The starting design was an 83-residue minibinder that lay with its fifth strand along an exposed strand of octanoyltransferase from Thermoanaerobacter sp. All structures and effects described here were predicted, and none was measured.

Target sequence: MRKGEVLKLGIVPYMEGKEIQLKAFERVKKGETDGILILLQHPPVYTIGVSGGFDENILVPLAELKKKAELYKVERGGKITFHGPGQIVAYPIFNLAKWQKDVHLFVYKLEETIIKLLEEYGIKAGRKPKYTGVWVGDEKICAIGIAVRRWITWHGIAFNVNTDLSYFGLINACGITEFGVTSMQKLGINEDIEKVKEKMVDKFSEVFGIHFSEITLDRLAVIDNAKA

Starting binder: MKVKSDDGYTLQLEKEEEDEDGILTIIFAYLDEDGDVLDYIYVRFDVNDVDLDDLDLDDAEEIKVGGFPDFMSLANEMLKELR

The binder's Glu61, Ile63 and Val65 paired backbone to backbone with the target's Arg150, Val148 and Ile146, while its Glu61 and Glu62 formed salt bridges to Arg150 and Arg149. Just beyond that strand, the binder's Phe71 and Met72 rested on the target's Val103. The target's Lys130 was surrounded by Tyr9, Asp32, Glu33, Leu38 and Phe68 of the binder. This design was the first baseline, the standard for judging a mutant until a better one replaced it.

With K64I/G66D, predicted binding was much stronger. On the fifth strand, Lys64 had lain against the target's Val50, Glu75 and Ala147; isoleucine kept these neighbors and added Arg76. In the following loop, Asp66 reached the target's Gly77 and hydrogen-bonded to Thr132, which glycine had only grazed. The binder's Arg44 also gained a salt bridge to Glu75. Either swap could have supplied the gain, and both entered the baseline.

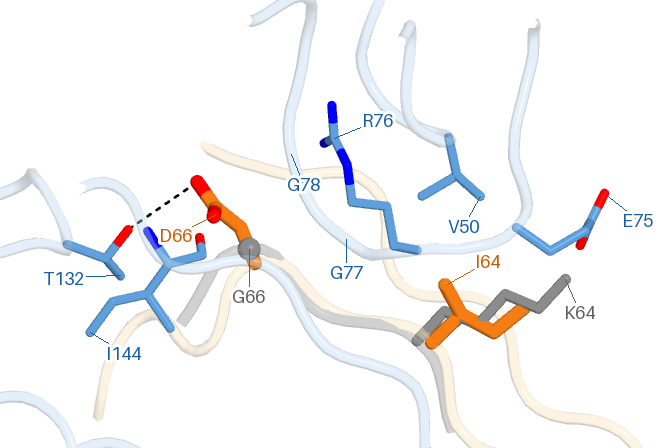
K64I/G66D near the target's Val50, Glu75, Arg76, Gly77 and Thr132, with old side chains in gray, new ones in orange and target residues in blue. These views use one predicted model apiece and draw its polar contacts as dashes; the discussion ignores those that don't recur across predictions.

M72Q raised predicted affinity sharply. Met72, in the binder's first helix, had offered nonpolar contact to the target's Val103, whereas glutamine hydrogen-bonded to the backbone of Lys101 and Val103. An amide can both donate and accept hydrogen bonds, which probably suited this exposed backbone. Gln72 was carried forward.

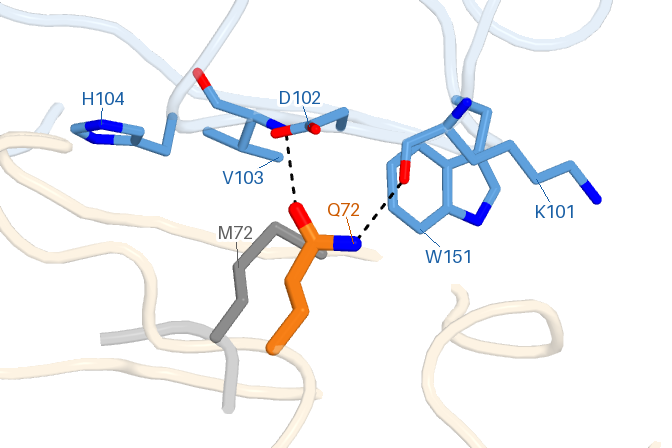
M72Q beside the target's Lys101, Asp102, Val103 and His104.

Computed binding went far down with D32E/I64E. Glu32 preserved its loop's salt bridge to the target's Lys130 but lay less snugly against it, and the binder's Glu33 lost its own bridge. Glu64 touched the target's Val50 and Ala147 but gave up Glu75 and Arg76. Repulsion from Glu75 was a plausible cause, though the swaps were not separated. Neither was kept.

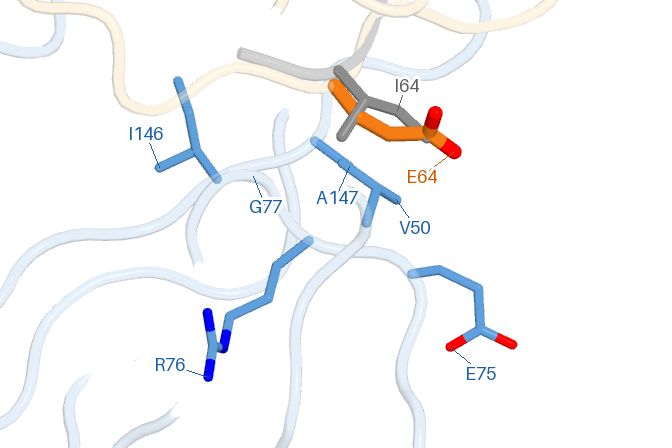
I64E among the target's Val50, Glu75, Arg76 and Ala147.

For I64M/F68H, predicted binding was weaker, and the baseline stood. Methionine retained isoleucine's contacts and added the target's Ala147. Phe68, in the loop after the fifth strand, had covered the target's Pro129, Lys130 and Tyr131 and made a backbone hydrogen bond to His104; histidine only skimmed His104 and Lys130. The contacts pointed toward position 68, without ruling out a cost from Met64.

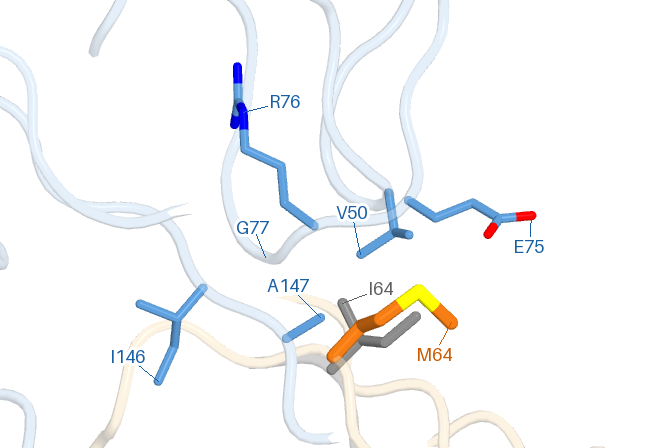
I64M with the target's Val50, Glu75, Arg76 and Ala147.

F68M/D70S left predicted affinity about level and was not adopted. Of phenylalanine's partners, methionine held only the target's Lys130. Nearby, Asp70 had touched the target's His104 but sat close to the similarly charged Asp102, and serine had no lasting contact at all. Relief of that repulsion may have offset the lost ring, or both swaps may have mattered little.

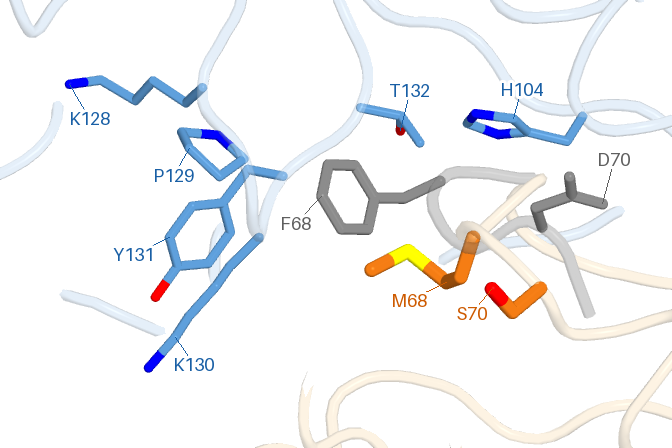
F68M/D70S by the target's His104, Pro129, Lys130 and Tyr131.

Predicted affinity fell steeply with L57K, which was discarded. The backbone of Leu57, in the loop before the fifth strand, had hydrogen-bonded to the target's Trp151. Lysine lost that bond and merely brushed Trp151 and Lys101, while the binder's Gln72 traded its bond to Lys101 for one to Asp102. Since lysine has the same backbone groups, leucine's side chain presumably helped hold the loop in position.

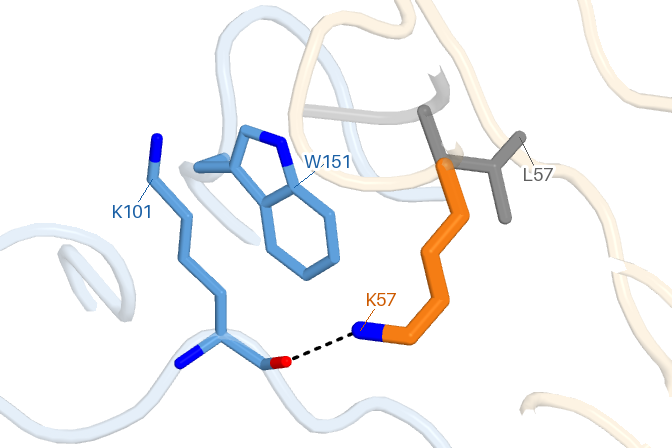
L57K near the target's Lys101 and Trp151.

D49E/D70G made computed binding go up. The loop residue Asp49 had hardly reached the target's Arg150, but glutamate, longer by one carbon, formed a salt bridge with it. Gly70 gave up the contact with the target's His104 and removed the negative charge near Asp102. Both changes made electrostatic sense, although their shares were unknown, and both joined the baseline.

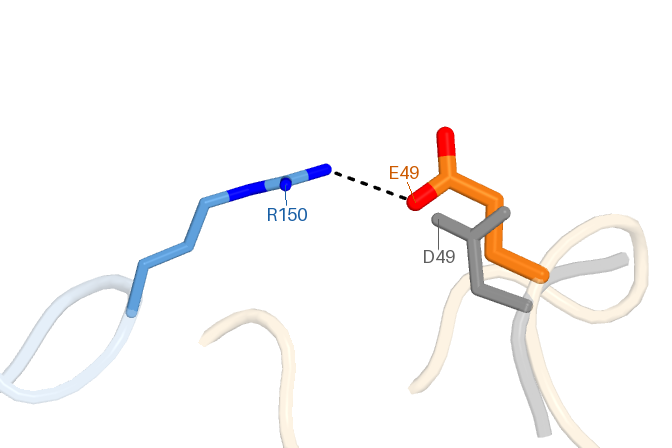
D49E and the target's Arg150.

V65Y gave much weaker predicted binding and was dropped. In this baseline, Val65 sat at the end of the fifth strand in only light contact with the target's Gly77, Val103 and Ile146. Tyrosine pressed against Val103, His104, Val107 and Ile146 and paired with the Ile146 backbone. However, the binder's Phe68 came away from Tyr131, and Phe71 from Val103. The large ring apparently made its contacts at its neighbors' expense.

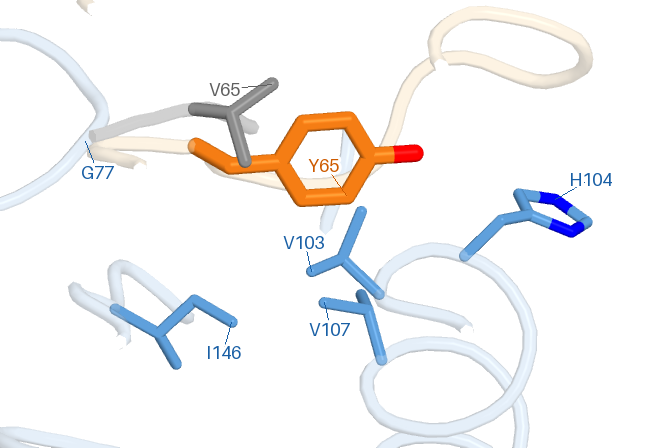
V65Y among the target's Val103, His104, Val107 and Ile146.

With L38W/P69S, predicted affinity fell a long way, and neither swap was retained. Leu38, on the fourth strand, had leaned on the target's Lys130. Tryptophan did so too, bonded to its backbone and reached Tyr131, but the binder's Phe68 lost Tyr131, Asp34 lost its bridge to Lys130, and Asp66 its bond to Gly78. In the loop, Ser69 surrendered most of proline's contact with the target's His104. Crowding, a looser loop or both could have been responsible.

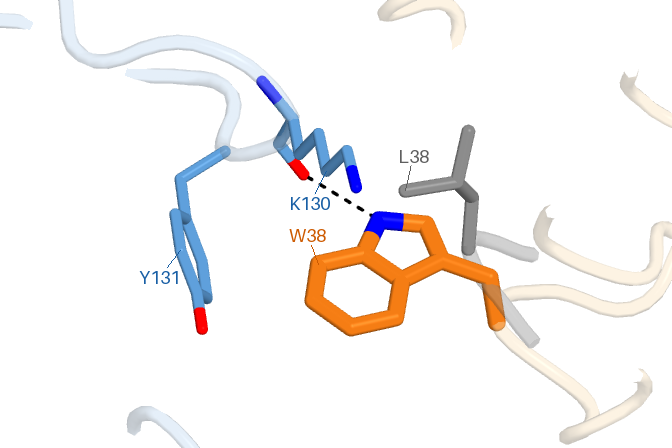
L38W against the target's Lys130 and Tyr131.

Q72D drove computed binding far down, so glutamine stayed. Aspartate hydrogen-bonded to the target's backbone at Val103 and His104, but lost Lys101 and brought a negative charge up to Asp102. The binder's Phe68 also slipped off Lys130 and Tyr131. Taken with the methionine result, this suggested that the site preferred a polar but uncharged side chain.

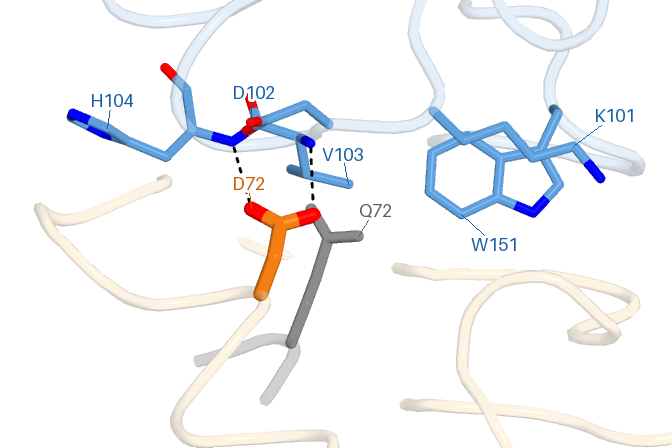
Q72D beside the target's Lys101, Asp102, Val103 and His104.

Predicted binding was far weaker for L38Q/L57V, and the baseline held. Gln38 scarcely met the target's Lys130, and the binder's Asp32, Asp34 and Phe68 all lost their hold on that lysine. Val57 failed to keep the backbone bond to the target's Trp151, hinting that being nonpolar was not enough there. With both regions disturbed, neither swap could take the blame alone.

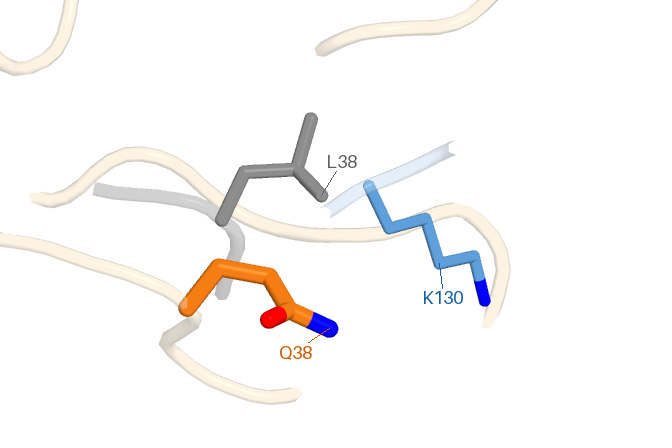
L38Q and the target's Lys130.

D32N made no appreciable difference to predicted affinity and was not kept. Neutral asparagine lost aspartate's salt bridge and close contact with the target's Lys130, and the binder's Asp34 let go as well. Its Asp36 formed a bridge instead, so the acids of this loop seemed able to substitute for one another.

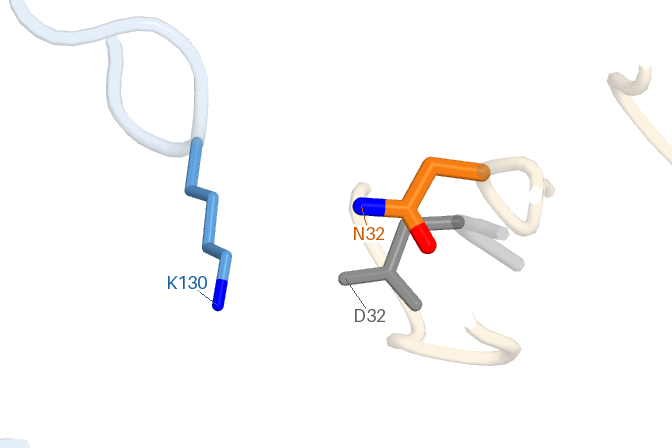
D32N near the target's Lys130.

Computed binding also held steady with E33K, leaving the baseline unchanged. By this stage the binder's Glu33 was only marginally in contact with the target's Lys130. Lysine found no consistent partner, and the binder's Asp36 again picked up a bridge to Lys130. Reversing the charge probably cost little because the position lay at the fringe of the interface.

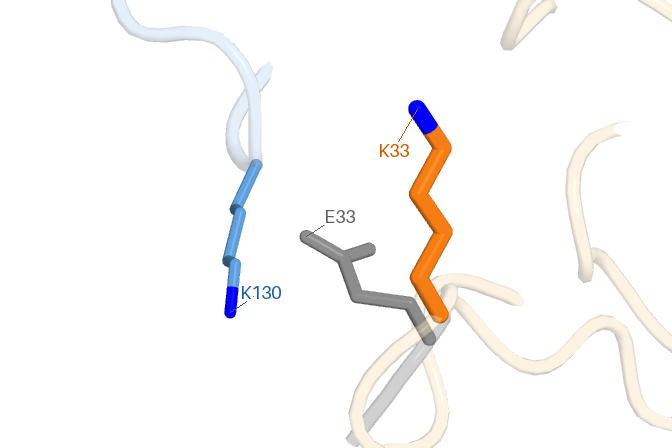
E33K with the target's Lys130.

For D66S, predicted binding was essentially the same, and Asp66 remained. Aspartate had been hydrogen-bonding to the backbone of the target's Gly78, while serine only approached Gly78, Val107 and Thr132. That bond, and the charge, therefore appeared dispensable.

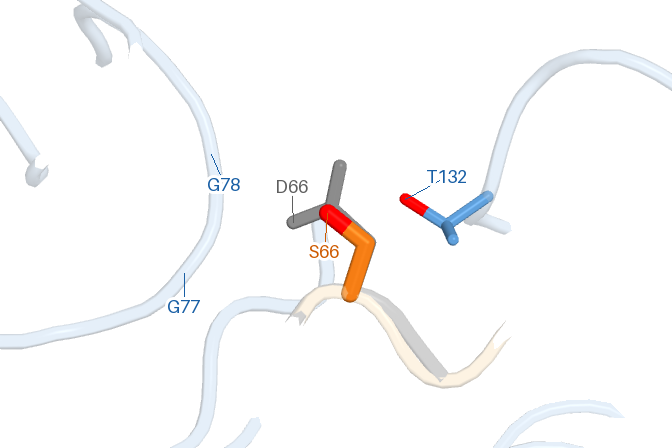
D66S by the target's Gly77, Gly78 and Thr132.

E62L/F68L lowered predicted affinity greatly and was set aside. On the fifth strand, Glu62 had bridged to the target's Arg149 and hydrogen-bonded to Trp154, despite lying near Glu75. Leucine could do neither and made only a backbone pairing with Val148. Leu68 abandoned phenylalanine's patch on the target's Lys130, Tyr131 and Thr132. The binder also settled in a different position, making the loss hard to assign to either swap.

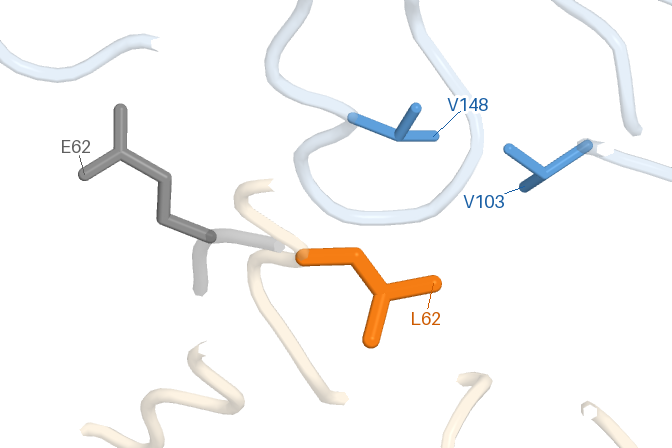
E62L near the target's Val103 and Val148, with the old binder superimposed on the new pose.

L38N sent computed binding sharply down, so leucine was retained. Asparagine made only faint contact with the target's Lys130, and as in the Gln38 mutant, the binder's Asp32, Asp34 and Phe68 disengaged from it. Here the swap stood alone. Leucine likely supported the lysine's hydrocarbon stem, positioning its charged tip for the acids.

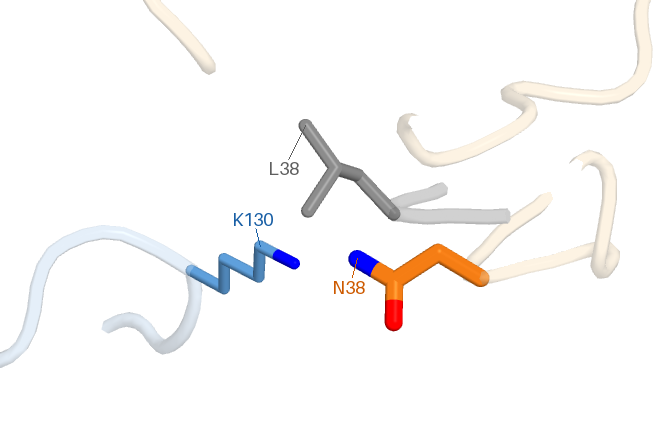
L38N and the target's Lys130.

With L38K/I63L, predicted binding was weaker, and neither swap was adopted. Lys38 still lay along the target's Lys130, but the binder's Asp32, Asp34 and Phe68 again lost contact with it, perhaps because of the added positive charge. On the fifth strand, Leu63 preserved the backbone pairing with the target's Val148 but lacked isoleucine's contact with Trp151. Either loss could have contributed.

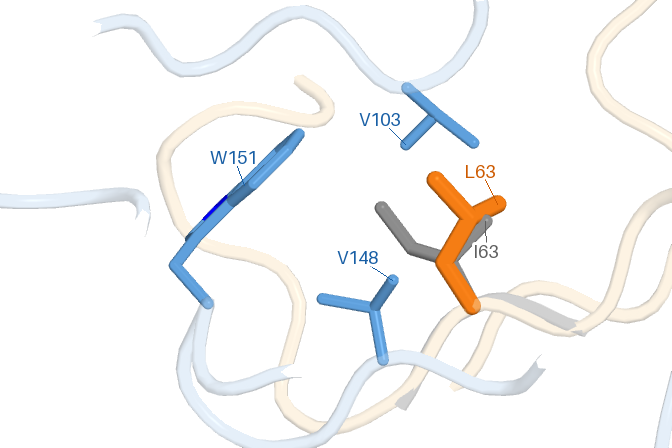
I63L near the target's Val103, Val148 and Trp151.

The best design overall was thus D49E/K64I/G66D/D70G/M72Q, with a confidently modelled interface and much stronger predicted binding than the start.

Final binder: MKVKSDDGYTLQLEKEEEDEDGILTIIFAYLDEDGDVLDYIYVRFDVNEVDLDDLDLDDAEEIIVDGFPGFQSLANEMLKELR

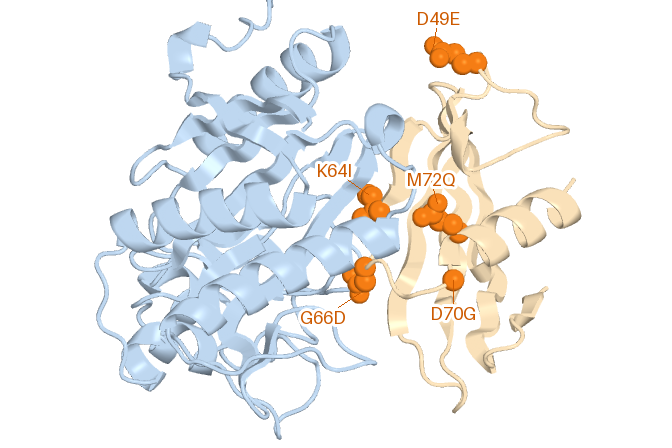
The final complex, with the target in pale blue, the binder in pale orange and side chains changed from the start as orange spheres.

The predictions favored a binder whose strand paired with the target's Val148 and Arg150, with glutamates at binder positions 49, 61 and 62 facing Arg150 and Arg149. They favored isoleucines at 63 and 64, against the target's Trp151 and Val50 respectively, although the swaps at 49 and 62 to 64 were never tested singly. Clearer evidence supported a neutral amide at 72 for the target's backbone around Val103, leucine at 57 by Trp151, and leucine at 38 against Lys130. That lysine was also served by Phe68 and by an acidic loop whose individual charges seemed replaceable, and position 66 accepted either aspartate or serine.

The predictions argued against an acid beside the target's Asp102, a short polar residue at binder position 38, lysine at 57 and a bulky ring at 65. New contacts were no guarantee of higher predicted affinity, particularly when they came with the loss of those already around the target's Lys130 and Tyr131.